User: One arginine on this target, a putative nucleotidyltransferase from Cyanophyceae, is ringed by acidic residues of a minibinder.

Target: MAIQKLPLNRELPIELPPAKMAEFCQRWKVEEFYLFGSVLREDFRPDSDIDVMVKFKPNAGWGLLEIVRMKRELETWLERPVDLITKKAIEQSPNWIRQQEILETAQMIYVAG

Starting minibinder: SEVLRRVRRYLRRKKPRSIDQLLINVMEIILDVYEEHLGVLGDDFEEEVYEILKRGSRKFKGYFDGEEELDEEEVLKALEEIIEDIERAARQ

A model of the two together, with the target as the first chain:
């Protein structure tokens, strides 16, 4: 059974309504959606970028143009720049210290059923 | 050109942390520049640019599917080819 509840351990400085997040992730075939970086810390500024990591479903089949369109939609929703990376790219990073920092501190916002 | 100028500015300021960030952010710069010129260049050019972008972006599908690996130099070369194709179309 899929986990639909967002496990928020602390108050985020941005609003992510669960129903809207689920609709977005279902439409874009996102299996897992994470926040990481300064949005999870006290040094987050009003003009900071939002660091987002996603894992797509295996059959999503998105090319670069579709991924950029998804990023732009998310930026419109959150009203600020988004830095988007795939979980696969982080897991394959040769900088293992950075890899572990991101994977250990990222907060899961959505996971598909 | 304007695209190359913005790409160089991006690389100096952000220093992308992964191949994904490089691909996504440079492609977005290309789209931003193209879209700023939509009303000036006409419908036929708009369709040609979109087809160039669509075709170019499919080259990276194997990377996102996990079937291919790319390094930074290969990514920058492929993105530059897309930019050159658009600029060639604009001169016609």
């Amino acid at each position: 059974m899929a986990i639909q509840k967002l496990p928020l351990n602390r108050e985020l400085p941005i609003e992510l309504p669960p129903a809207k997040m689920a609709e977005f992730c279902q439409r874009w075939k996102v299996e897992e959606f994470y926040l990481f970086g300064s949005v999870l810390r006290e040094d987050f500024r009003p003009d900071s970028d939002i660091d987002v990591m996603v894992k797509f479903k295996p059959n999503a089949g998105w090319g670069l143009l579709e991924i950029v369109r998804m990023k732009r939609e998310l930026e419109t929703w959150l009203e600020r720049p988004v830095d988007l990376i795939t979980k696969k790219a982080i897991e394959q990073s040769p900088n293992w210290i950075r890899q572990q920092e991101i994977l250990e501190t990222a907060q899961m916002i959505y996971v598909a059923g | 050109s304007e695209v190359l100028r913005r790409v160089r500015r991006y690389l100096r300021r952000k220093k992308p942390r992964s191949i994904d960030q490089l691909l996504i952010n440079v492609m977005e710069i290309i789209l931003d520049v193209y879209e700023e010129h939509l009303g000036v260049l006409g419908d036929d050019f708009e369709e040609e640019v979109y087809e160039i972008l669509k075709r170019g972006s499919r080259k990276f599908k194997g990377y996102f599917d996990g079937e291919e690996e790319l390094d930074e130099e290969e990514v920058l070369k492929a993105l530059e080819e897309i930019i050159e194709d658009i600029e060639r179309a604009a001169r016609q």

How do they fit together?

Expert: That is target Arg72, paired with binder Glu28, Asp32 and Glu35. Beside it, binder helices 2 and 3 cover a hydrophobic patch formed by target Leu64, Leu65, Ile67 and Val68. All structures and outcomes here are computed predictions, untested by experiment.

User: Each round builds on the best design so far. What does L31V, in helix 2, do?

Expert: It ranks about level with the start and is not kept. Leucine touches target Leu65, Val68 and Arg72, while the shorter valine reaches only Arg72, at no evident cost.

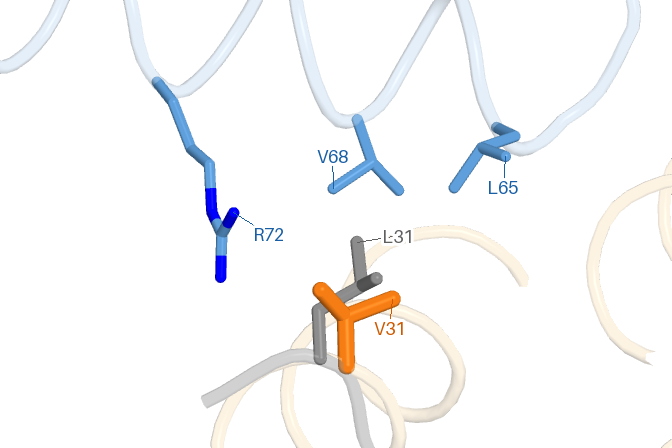
L31V beside target Leu65, Val68 and Arg72, with the old side chain gray, the new one orange and target residues blue. These views use one predicted model apiece and draw its polar contacts as dashes; a bond that most other predictions lack is treated as absent in the text.

User: And F64Q/D65N, in helix 3?

Expert: The ranking hardly moves. Binder Phe64's contacts with target Leu64 and Ile67 vanish, neither new amide finds a steady partner, and the binder shifts. A new salt bridge from binder Arg13 to target Asp49 may compensate.

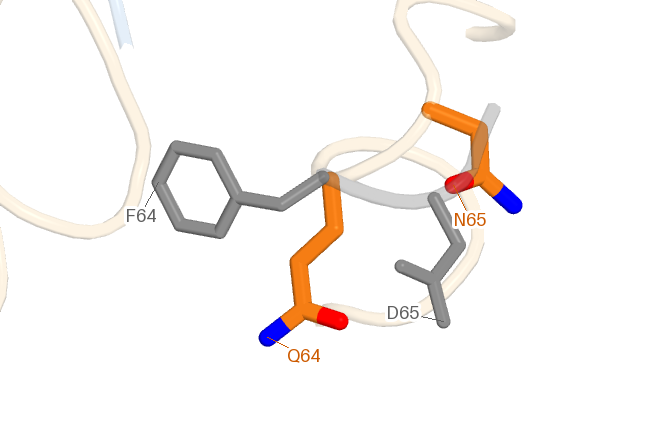
F64Q/D65N, with the old binder laid onto the new pose.

User: What about K61Y, in the same helix?

Expert: It ranks worse. Lysine rests against target Gly61, whereas tyrosine makes no lasting contact, perhaps because its rigid ring fits that loop less readily.

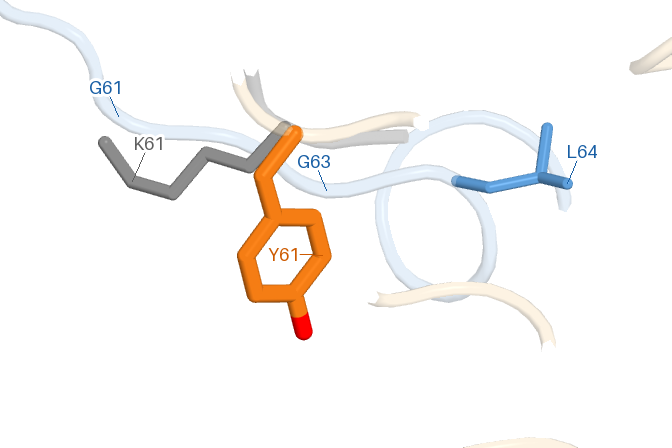
K61Y near target Gly61, Gly63 and Leu64.

User: How does E28Y/L31A/F60V fare, across helices 2 and 3?

Expert: It scores far below the start. Tyrosine hydrogen-bonds to target Glu75 but gives up the salt bridges to Lys71 and Arg72. The smaller alanine and valine withdraw from the hydrophobic patch, and the pose moves. Any of these losses could contribute.

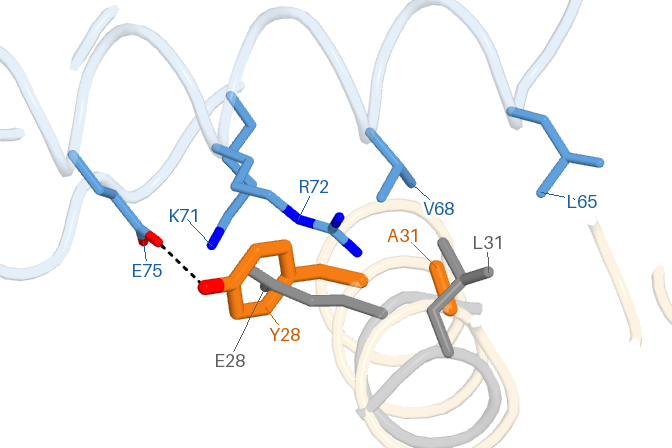
E28Y/L31A with target Leu65, Val68, Lys71, Arg72 and Glu75.

User: And D20N/K54I, in those same helices?

Expert: This is roughly a tie. Asparagine keeps a hydrogen bond to target Thr86 but loses aspartate's bond to its backbone. Binder residue 54 only grazes target Leu65 either way.

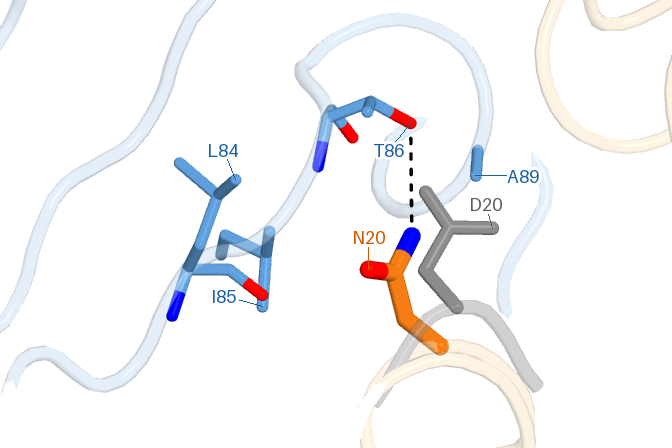
D20N beside target Ile85, Thr86 and Ala89.

User: What comes of S18K/K54R/F64L?

Expert: It ranks about the same, so the start stands. Binder loop residue 18 trades target Ile85 for Ile90, and the new arginine stays peripheral. Leucine preserves phenylalanine's hydrophobic contacts with target Leu64 and Ile67.

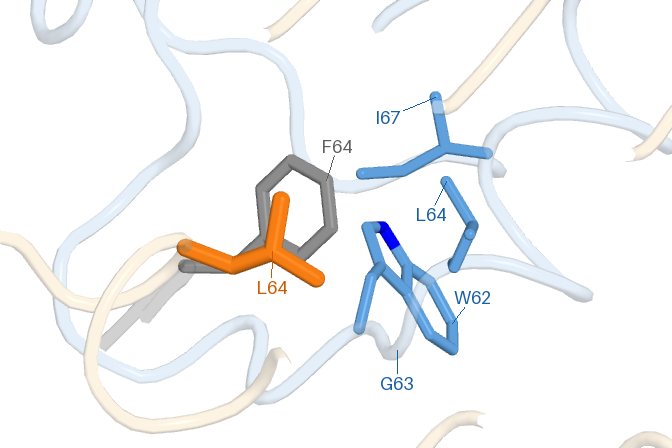
F64L with target Gly63, Leu64 and Ile67.

User: What does E28D do?

Expert: It ranks better and becomes the best design so far. Aspartate retains the salt bridges to target Lys71 and Arg72, and a backbone hydrogen bond to Arg72 appears. The shorter acid may let helix 2 sit more snugly against this basic pair.

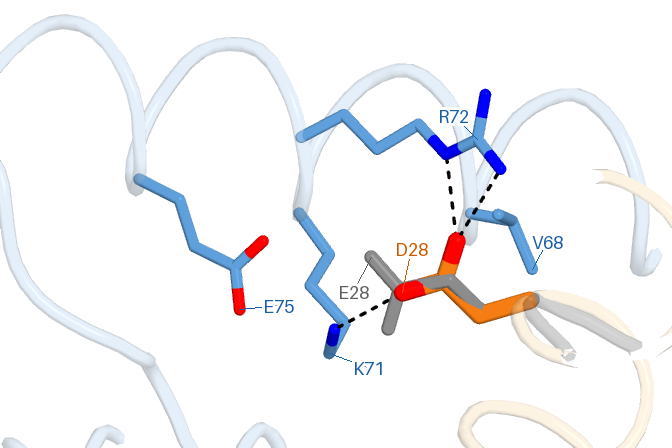
E28D among target Val68, Lys71, Arg72 and Glu75.

User: And D28F at that position?

Expert: That ranks far worse. The ring lies against target Lys71 and Arg72 but cannot pair with their charges. The binder shifts, and its Asp20 loses its hydrogen bonds to target Thr86.

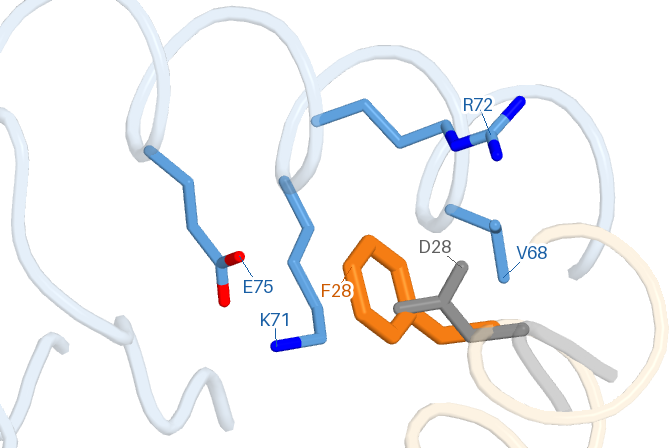
D28F among target Val68, Lys71, Arg72 and Glu75.

User: How about D28N/E35R/S57L?

Expert: It scores far below the best design so far. The binder cannot be placed reliably, so its new contacts are unknown. Plausibly, removing acids and adding positive charge near target Arg72 hurts, while leucine may crowd target Leu64 and Leu65.

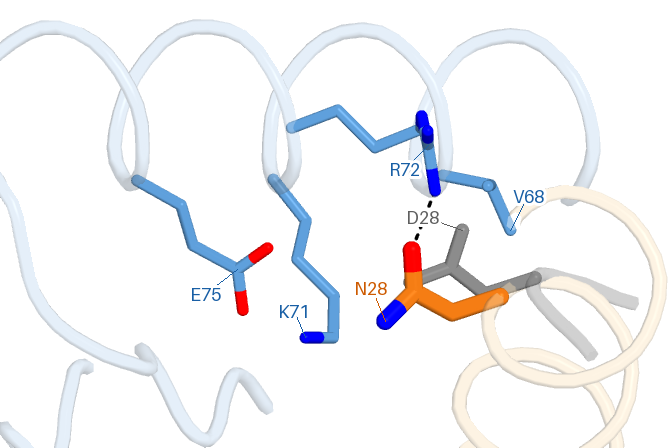
D28N with target Val68, Lys71, Arg72 and Glu75.

User: What happens with D20M/N25H/L31A, all in helix 2?

Expert: The design ranks far worse. Methionine loses aspartate's hydrogen bonds to target Thr86, histidine stays marginal, and alanine falls short of the hydrophobic patch. In the shifted pose, helix 3 loses contacts with target Leu64.

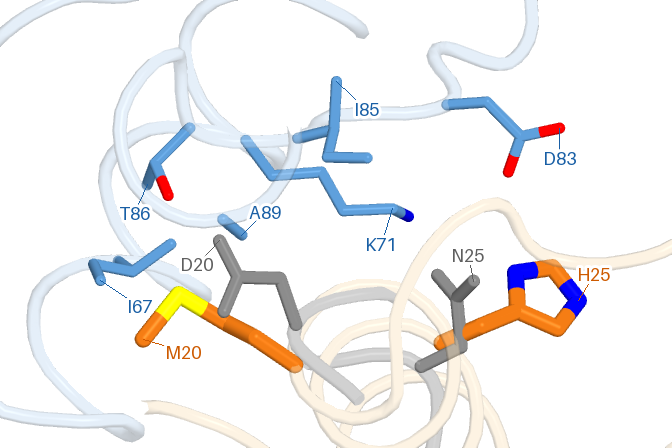
D20M/N25H near target Lys71, Asp83, Ile85 and Thr86.

User: And L31V/S57G?

Expert: This pair scores above the best design so far, and both changes carry forward. Valine again touches only target Arg72. In helix 3, serine's contacts with target Leu64 and Leu65 give way to a backbone-to-backbone hydrogen bond between glycine and Leu64, while binder Leu53 reaches target Leu65. Since L31V alone is neutral in the starting design, the gain may come from glycine allowing a closer approach.

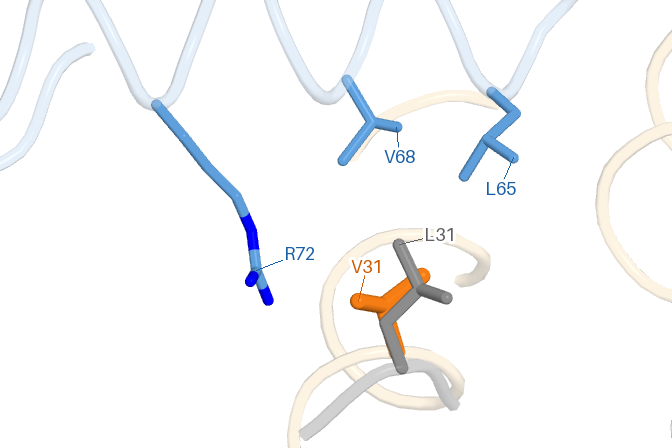
L31V beside target Leu65, Val68 and Arg72.

User: What does D28S/G66Q do?

Expert: It ranks worse. Serine still touches target Val68 but forfeits the salt bridges to Lys71 and Arg72, the likelier cause. The new loop glutamine only brushes target Phe56 and Lys88.

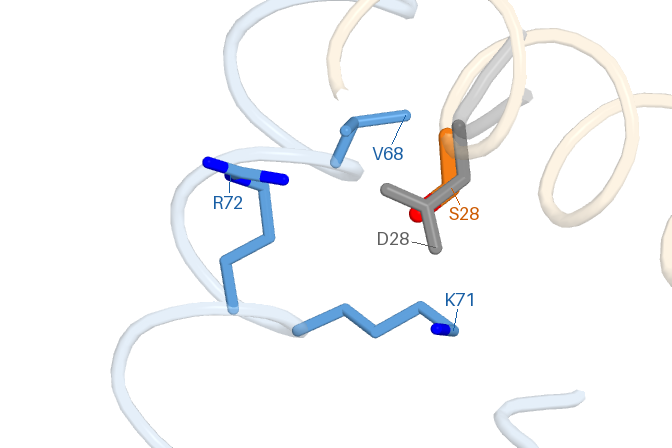
D28S with target Val68, Lys71 and Arg72.

User: How does a round with K14R/S18N/V75A go?

Expert: It ranks better, and all three changes stay. In helix 1, arginine keeps lysine's salt bridge to target Asp49. The loop asparagine eases away from target Ile85, and residue 75 in helix 4 remains off the interface. Binder Met27 gains contact with target Leu65, but the contacts do not clearly explain the improvement.

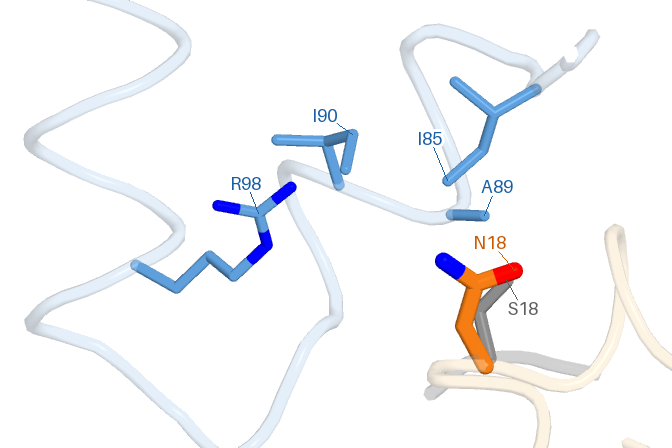
S18N near target Ile85, Ile90 and Arg98.

User: And R17K/Y50L/E80N?

Expert: It scores about level and is not kept. Lysine leaves a positive charge in the loop beside target Arg98. Leucine in helix 3 largely gives up tyrosine's contacts with target Leu65 and Arg69, and binder residue 80, in helix 4, has no steady partner either way.

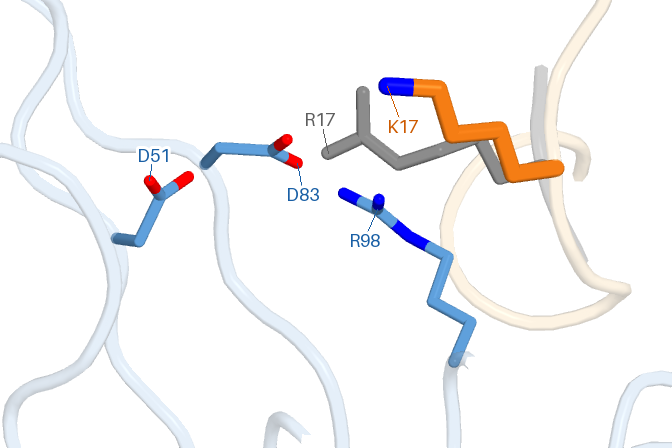
R17K with target Asp51, Asp83 and Arg98.

User: What about K61A/F64L/D65N?

Expert: Together they rank worse. Alanine scarcely reaches target Gly61, leucine keeps target Leu64 but loses Ile67 and Thr86, and asparagine remains marginal. F64L and D65N each appear in neutral rounds, which points tentatively to the loss of binder Lys61.

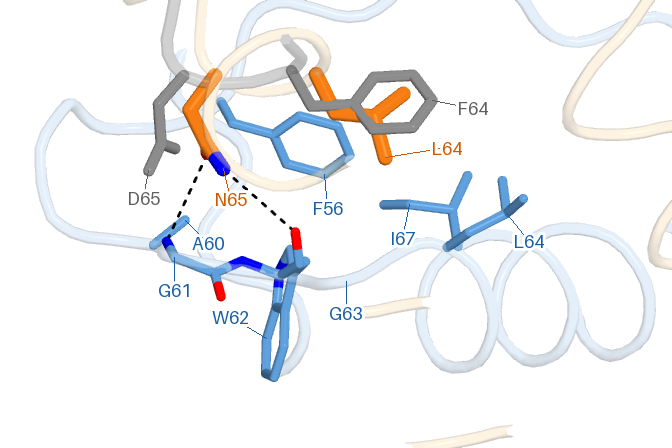
F64L/D65N near target Gly61, Trp62, Leu64 and Ile67.

User: How does R17N/F60L/Y63N compare?

Expert: It scores far below the best design so far. Binder residue 17 moves from target Arg98 to Ile102. Helix 3 loses both phenylalanine's contact with target Leu64 and tyrosine's backbone hydrogen bond to target Lys88. As the pose shifts, binder Asp20's bonds to target Thr86 break.

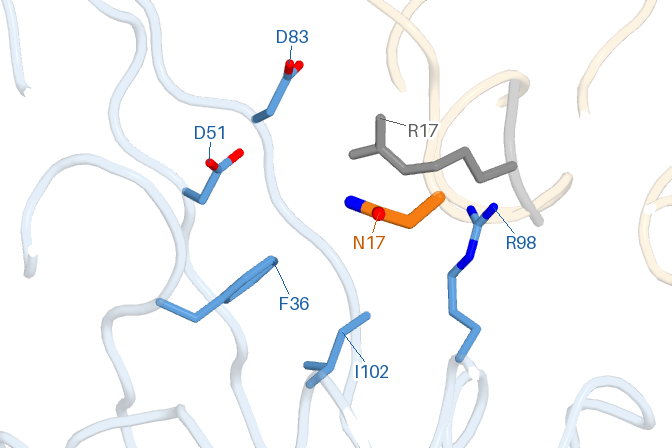
R17N near target Asp51, Arg98 and Ile102.

User: And K54R/Y63D?

Expert: It ranks far worse. Arginine stays at the fringe, while aspartate gains a salt bridge to target Lys88 and a hydrogen bond to Thr86. However, binder Asp20 loses its bond to that threonine's backbone, and binder Met27 leaves target Leu65. The new acid may compete with Asp20 for the same strand.

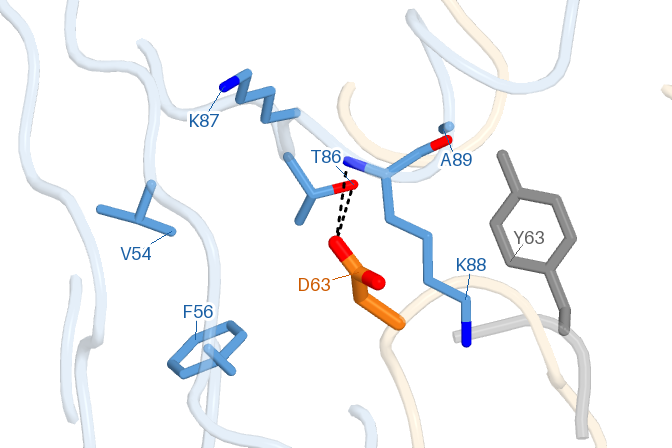
Y63D near target Thr86 and Lys88, with the old binder laid onto the new pose.

User: Which design is best overall?

Expert: The one carrying K14R/S18N/E28D/L31V/S57G/V75A. It ranks far better than the start, and its interface is predicted with confidence.

Final sequence: SEVLRRVRRYLRRRKPRNIDQLLINVMDIIVDVYEEHLGVLGDDFEEEVYEILKRGGRKFKGYFDGEEELDEEEALKALEEIIEDIERAARQ

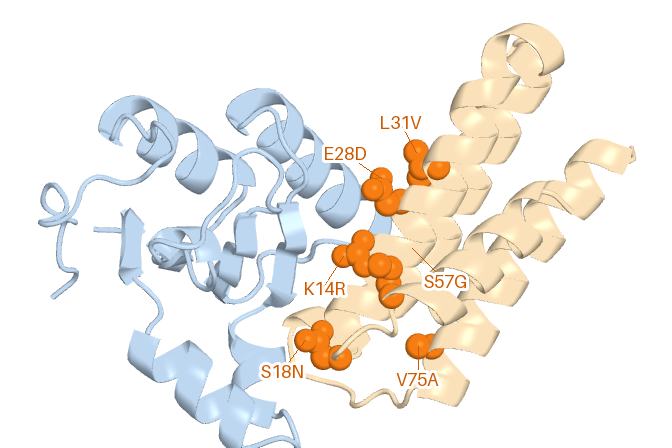
The final complex, with the target pale blue, the binder pale orange and side chains that differ from the start as orange spheres.

User: What does this target want from a binder?

Expert: The predictions favor acids facing target Lys71 and Arg72, with aspartate the best residue tried at binder position 28, alongside Asp32 and Glu35. Binder Leu23, Ile24, Met27, Leu53, Phe60 and Phe64 cover the hydrophobic patch, with Gly57 allowing a backbone hydrogen bond and valine sufficing at 31. Binder position 20 appears to need a hydrogen-bonding side chain for target Thr86, while binder Arg14 pairs with target Asp49 and binder Lys61 rests on target Gly61.

They disfavor uncharged residues at binder position 28 and replacing Lys61. Designs with alanine at 31, smaller residues at 60 or small polar residues at 63 also rank far worse, though those changes appear only in combinations. New contacts seem not to help when they displace the existing ones.